Side-chain substitutions in a minibinder against an archaeal sulfur carrier protein

The target is the molybdopterin synthase sulfur carrier subunit from Archaea.

Target sequence: MEVVIKLHGDIREKAGTDTVKLPINENETVDTLLIRLSKRHPVVIEAILDPTTGELKPYFNILLNGRRIQQLRGIHTKLKDRDEIAIFPPVAGGLTDFEKR

Starting binder sequence: DLFDPNLTESERKLRVRILGFLQIAKYRVMKGMSEKEALEYIKQIFKRLGSKKFQHYIDKGRRDVREYFRRRQ

The predicted pose of the binder on its target:
Amino acid sequence: MEVVIKLHGDIREKAGTDTVKLPINENETVDTLLIRLSKRHPVVIEAILDPTTGELKPYFNILLNGRRIQQLRGIHTKLKDRDEIAIFPPVAGGLTDFEKR
Amino acid sequence: DLFDPNLTESERKLRVRILGFLQIAKYRVMKGMSEKEALEYIKQIFKRLGSKKFQHYIDKGRRDVREYFRRRQ
């Protein structure tokens, strides 16, 4: 069983790739996948974690098959074979890019 | 084993943070951080994010750093 992780923004640049394929266990969840990803690409987890507070900066910017994980079961959300995960960096202010236009 | 169906969401987030920072420590060691600096960094992870439930991850992180430097001597 395997999933595809799409990395966006500066996360992609830091990882040196836009796509990571990881084998998964039958009981894999978003949190266990993030841990496995950090072993493969430690610079990705460095971009995700706030270095001052230790919070997961882009926690709410994780999509599973196009849906935000907070609309599912959050970090508990179970993964299936051939799932697609998208990880986006945090957007400053949340509304900044749209408001500038 | 990473699978534990009894972890709360808060505990799962804390585990990601602890293990994430431990992977950062290993990465910085490979990039030239000294053993003393790496063990101090892990000490700060424990002080900030410490949990009795996940203490074994911190302990393993320290062992991994020490093993890395032992093998390079």

All structures and binding effects described here are computed predictions, not laboratory measurements.

What happens when the binder's first helix takes E9→P and I24→L together? The variant scores below the starting design, which remains the parent, the design that new variants are built on and compared with. In the parent, E9 rests against target I75 and I24 against target I45 and E46, but the variant cannot be placed reliably on the target. Proline may disturb the helix, though either substitution could be responsible.

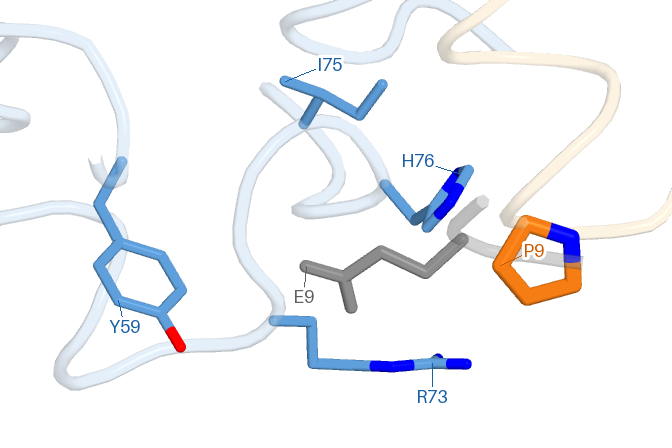
E9→P near target Y59, R73, I75 and H76, with the old side chain in gray, the new one in orange and target residues in blue. Here and below, any dashes link polar atoms that lie close in one sampled model; the discussion ignores those that don't recur across predictions.

How does F21→L, midway along the same helix, compare? Predicted affinity is higher, and this variant becomes the parent. F21 lies against target L49 and G54, whereas leucine follows the target loop from P51 through G54. The binder also shifts: its I24 reaches target P51, while its R12 loses a salt bridge to target D31. The smaller side chain may let the helix settle more comfortably against the loop.

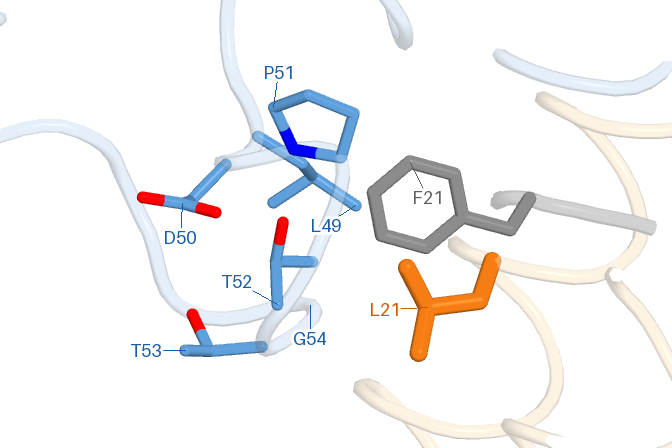
F21→L beside target residues L49 through G54.

What about K13→R with G20→L, both in the first helix? The pair scores above the parent, and both are carried forward. R13 keeps lysine's contact with target H76 and adds a hydrogen bond to it. G20 only grazes target L49, while leucine reaches target L34, I35 and L49. Covering this hydrophobic patch with a residue that also favors helices is a plausible benefit, but the credit cannot be divided between the substitutions.

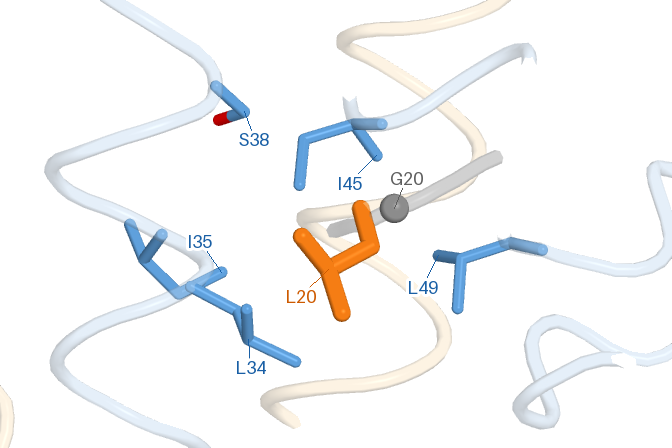
G20→L among target L34, I35, S38, I45 and L49.

Does E9→H make a difference? Predicted affinity is essentially unchanged, so the parent keeps E9. The glutamate now forms a salt bridge with target R73. Histidine gives that up and leans on target H76, with a backbone hydrogen bond, while binder R13 pairs with target E55. The gains and losses may roughly cancel.

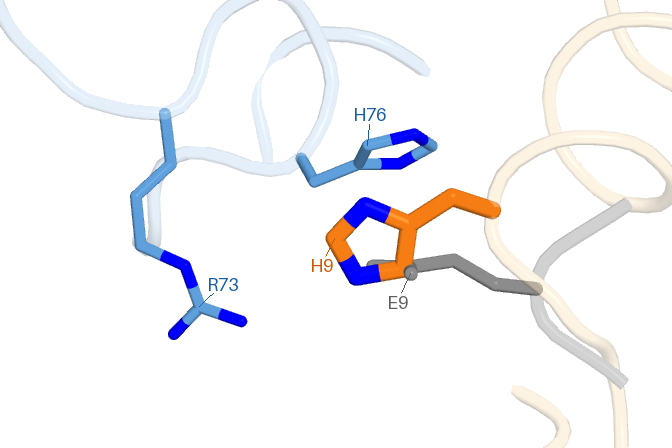
E9→H next to target R73 and H76.

What comes of the neighboring substitutions L20→D and L21→I? This variant scores far below the parent and is set aside. The parent's L20 covers target L34, I35 and L49, and its L21 meets target P51, T53 and G54. The variant has no dependable binding arrangement. Burying a charged aspartate among hydrophobic side chains is probably costly, although isoleucine may contribute too.

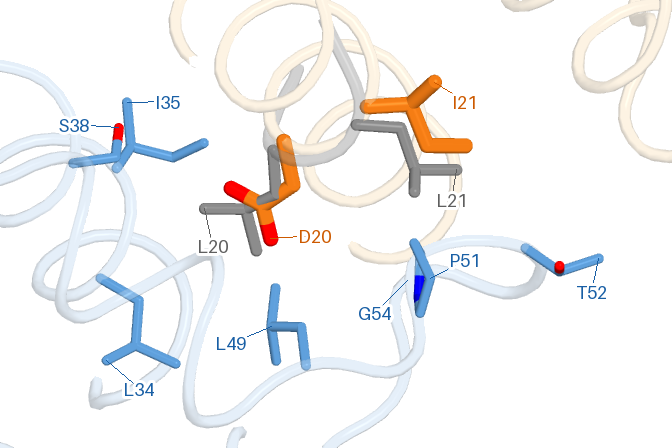
L20→D and L21→I, overlaid on the parent's pose, with target L34, I35, L49, P51 and G54.

How does the binder respond to E9→T with L21→Y? Its predicted affinity is much lower, and neither substitution is kept. They replace the partner of target R73 and the leucine on the target's P51 loop, and the modelled complex is too uncertain to show new contacts. Tyrosine may be too bulky, in line with leucine's advantage over phenylalanine, but its effect is not isolated.

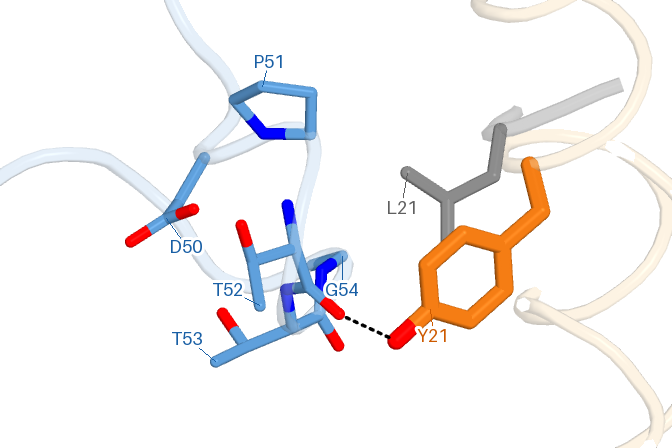
L21→Y alongside target residues D50 through G54.

What does a charge reversal, R28→E, do late in the first helix? It lowers predicted affinity, so R28 stays. Arginine forms a salt bridge with target E46, whereas glutamate puts one negative charge near another. Binder K31 picks up a salt bridge with E46, but apparently does not make up for the likely repulsion and the contacts lost with target P51 and T53.

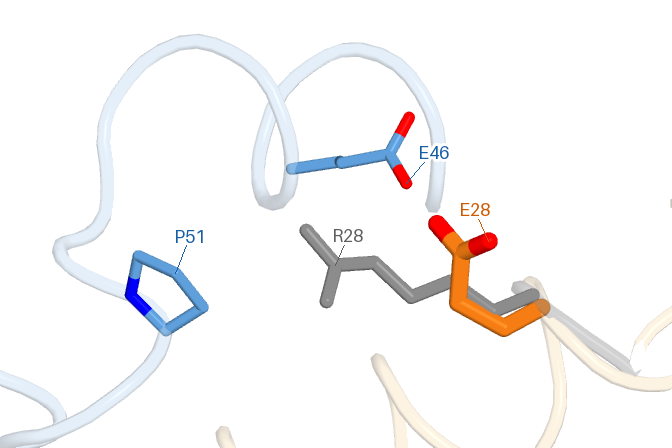
R28→E with target E46 and P51.

Where does L20→K rank? It scores below the parent and is dropped. Lysine still touches target I35 and L49, loses L34, and adds a salt bridge to target D31 and a hydrogen bond to the backbone of target G54. Such bonds look attractive, but they may not repay the cost of drawing a charged group out of water into a largely hydrophobic site.

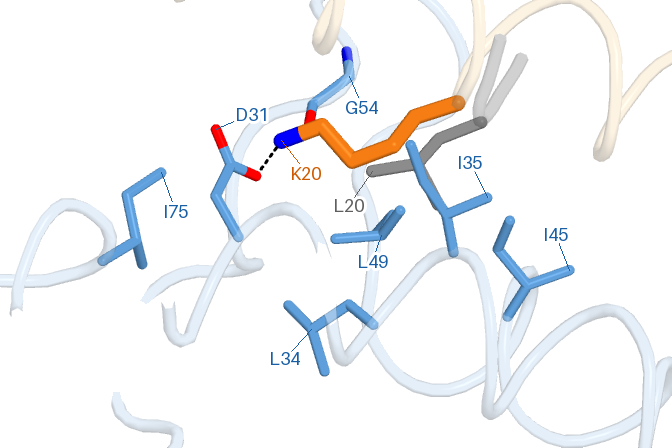
L20→K amid target D31, L34, I35, L49 and G54.

And L20→I, paired with Y41→V in the second helix? Predicted affinity is lower, leaving the parent in place. Isoleucine retains target I35 but loses L34 and L49. Y41 touches target P51 and hydrogen bonds to its backbone, while the shorter valine makes no lasting contact. Both positions give something up, so neither can be blamed alone.

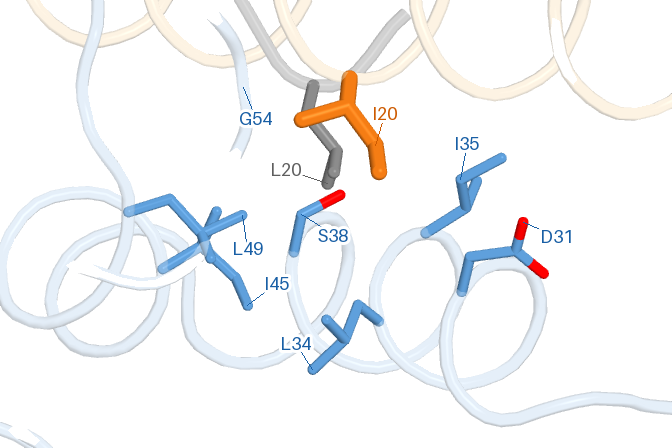
L20→I facing target L34, I35, S38, I45 and L49.

What is the effect of Y27→L in the first helix? The variant falls far below the parent in predicted affinity, and Y27 is retained. Tyrosine lies across P42, V43 and E46 on a target helix, and with leucine no trustworthy pose emerges. Since this substitution is made alone, it suggests that the broad aromatic side chain supplies a fit that leucine cannot.

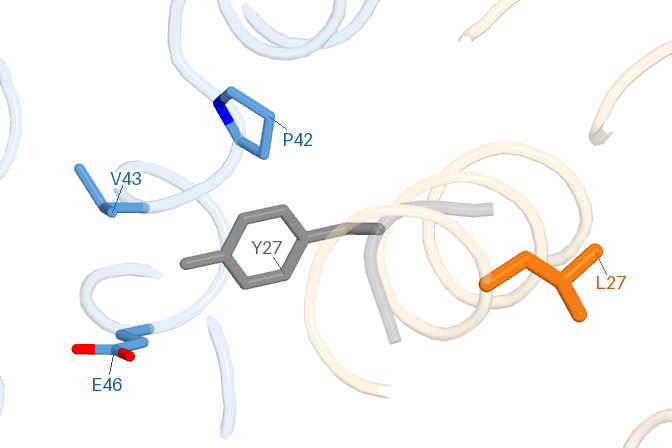
Y27→L near target P42, V43 and E46.

How do F3→L, in the binder's opening loop, and V16→Q, in its first helix, fare together? They score below the parent and are not kept. Leucine still touches target N27, and glutamine, like valine, meets target D31 and I35. Elsewhere, binder R13 loses target H76 and binder L20 loses target L34, though other contacts form. A polar amide may suit position 16 poorly, but the contacts do not settle the cause.

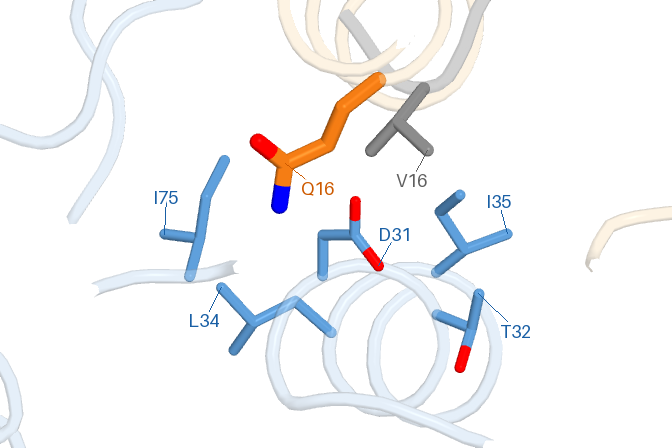
V16→Q with target D31, T32, L34, I35 and I75.

What if the substitution there is V16→F, on its own? Predicted affinity is much higher, making this variant the parent. Phenylalanine keeps valine's contacts with target D31 and I35 and extends to L34, L49, L56 and I75. The ring appears to fill a hydrophobic hollow that valine is too short to occupy. Binder F3 also gains target N25, E28 and T32, while binder R13 and L20 let go of target H76 and L34, respectively.

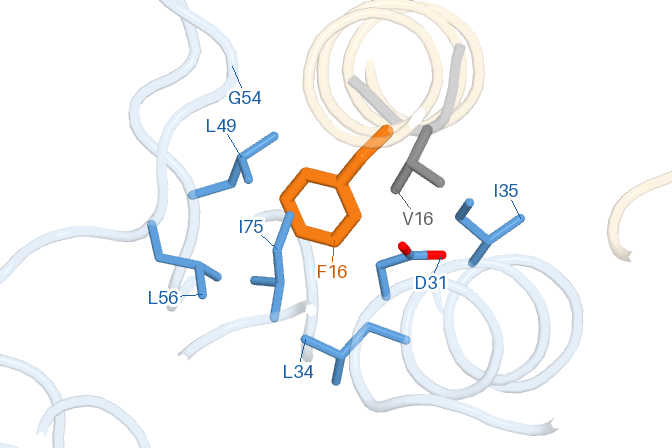
V16→F among target D31, L34, I35, L49, L56 and I75.

Does reversing a charge with R13→E matter? The variant scores about level with the parent, which keeps R13. A salt bridge with target E55 gives way to neighboring negative charges, while contact with target I75 persists. The contacts do not explain why this reversal is tolerated when R28→E is not, a reminder that modelled salt bridges need not be equally valuable.

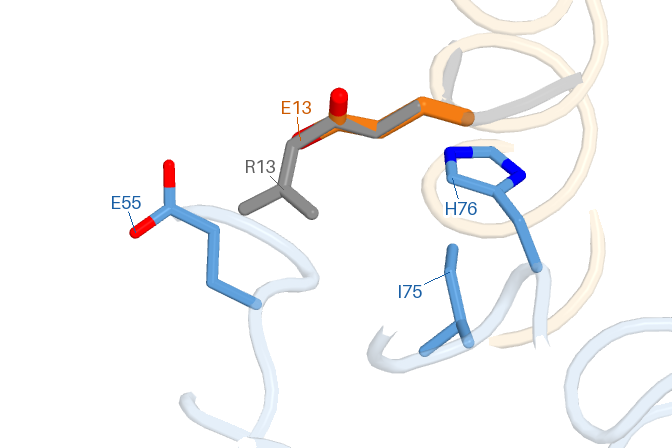
R13→E beside target E55, I75 and H76.

What follows from L49→K in the binder's second helix? Predicted affinity drops sharply, and the leucine stays. Binder L49 only brushes target T53, yet the lysine variant has no reliable placement. So slight a contact does not account for the result. The leucine may instead help hold the binder's own helices together.

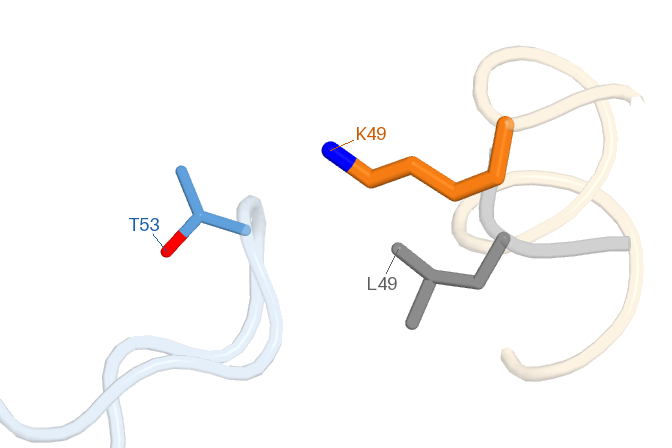
Binder substitution L49→K near target T53.

How does K31→R, toward the end of the first helix, score? It comes out about even with the parent and is not adopted. Lysine has no persistent target contact in this parent, and arginine only skims target E46. With binder R28 already paired to that glutamate, there may be little to add.

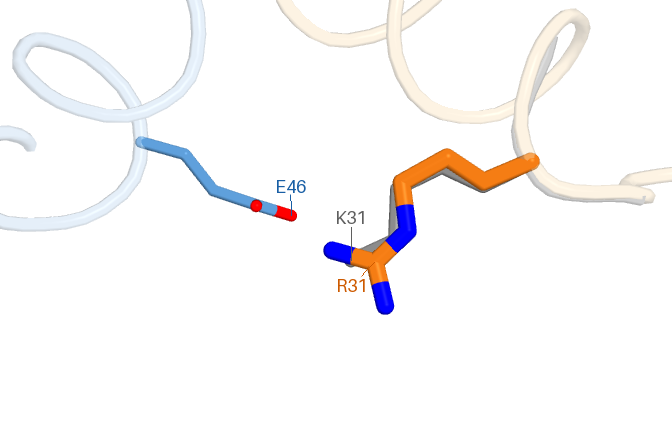
K31→R with target E46.

What happens with two aromatic substitutions in the first helix, L19→F and L21→W? The combination scores far below the parent, so both leucines remain. In the parent, L19 sits against target I35 and L21 against target P51 and G54; the variant's pose is too doubtful to interpret. Tryptophan crowding the target loop would fit the other results at position 21, but F19 could also be at fault.

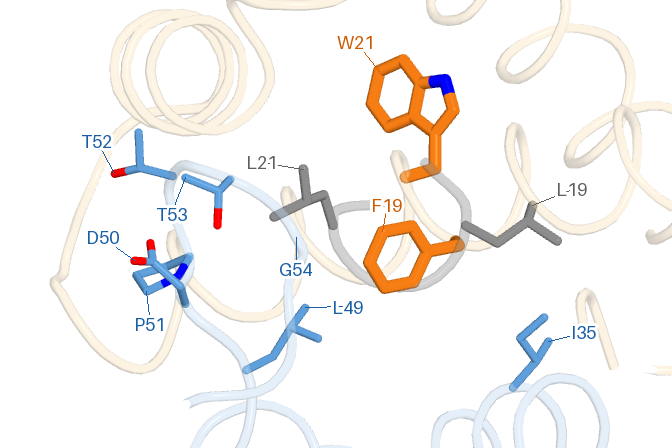
L19→F and L21→W, overlaid on the parent's pose, with target I35 and L49 through G54.

How does L20→F compare with the parent? Its predicted affinity is far lower, and L20 is kept. Phenylalanine holds leucine's contacts with target I35, I45 and L49 and adds L34 and S38. Among other rearrangements, binder L2, R13 and I24 lose target R36, I75 and E46, respectively. With binder F16 a helical turn away, another ring may overfill the site, even though it touches more of the target.

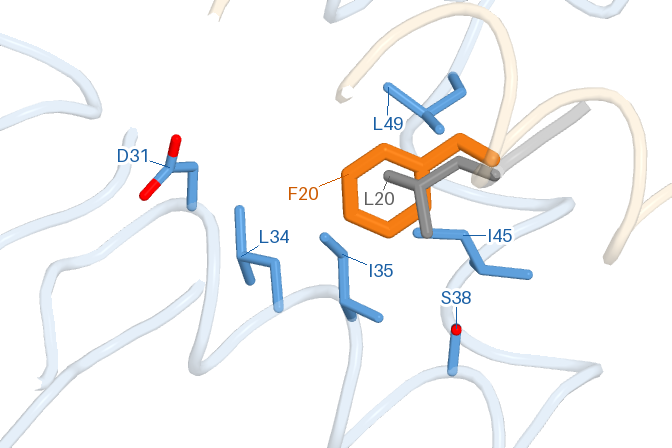
L20→F amid target L34, I35, S38, I45 and L49.

What does F3→E do in the opening loop? It leaves predicted affinity about the same, and the parent stands. Phenylalanine's contacts with target N25, N27, E28 and T32 are exchanged for a hydrogen bond to N25, and binder L2 moves from target R36 to T32. Either the ring contributes little or the new contacts compensate.

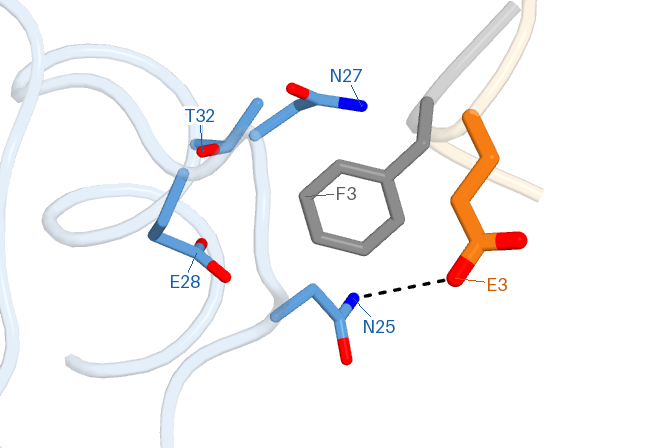
F3→E near target N25, N27, E28 and T32.

The best design overall carries K13→R, V16→F, G20→L and F21→L. It scores far above the starting design, and its interface is predicted with confidence.

Its sequence: DLFDPNLTESERRLRFRILLLLQIAKYRVMKGMSEKEALEYIKQIFKRLGSKKFQHYIDKGRRDVREYFRRRQ

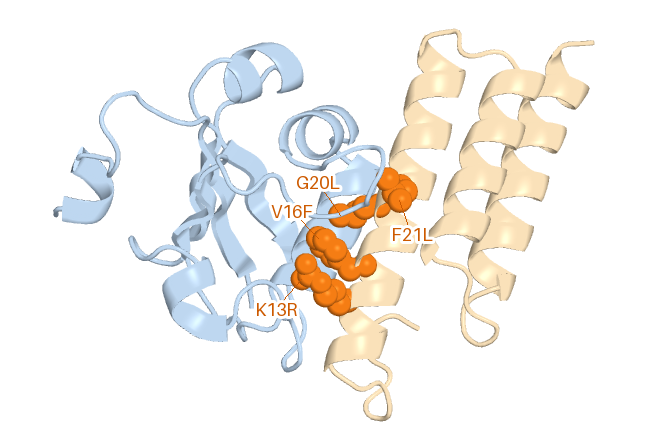
The whole complex, with the target in pale blue, the final binder in pale orange and side chains that differ from the start as orange spheres.

Against this target, the predictions favor a helix that presents carefully sized hydrophobic side chains to the patch around target L34, I35 and L49. Binder position 16 does best with phenylalanine, which reaches on to target L56 and I75. Position 20 favors leucine over both charged lysine and, alongside F16, bulkier phenylalanine. At position 21, against the target's P51 to G54 loop, leucine scores above phenylalanine; isoleucine, tyrosine and tryptophan appear only in poorly scoring pairs, so the case against them is less direct.

Farther along the binder's helix, the predictions favor tyrosine at 27, lying over target P42 and V43, and positively charged arginine at 28, facing target E46. Binder positions 3, 9, 13 and 31 each tolerate the single substitution tried there. The changes to avoid, by these predictions, are charge or excess bulk at binder position 20, leucine in place of Y27, a negative charge at 28, and lysine in place of binder L49, which seems to matter despite hardly meeting the target.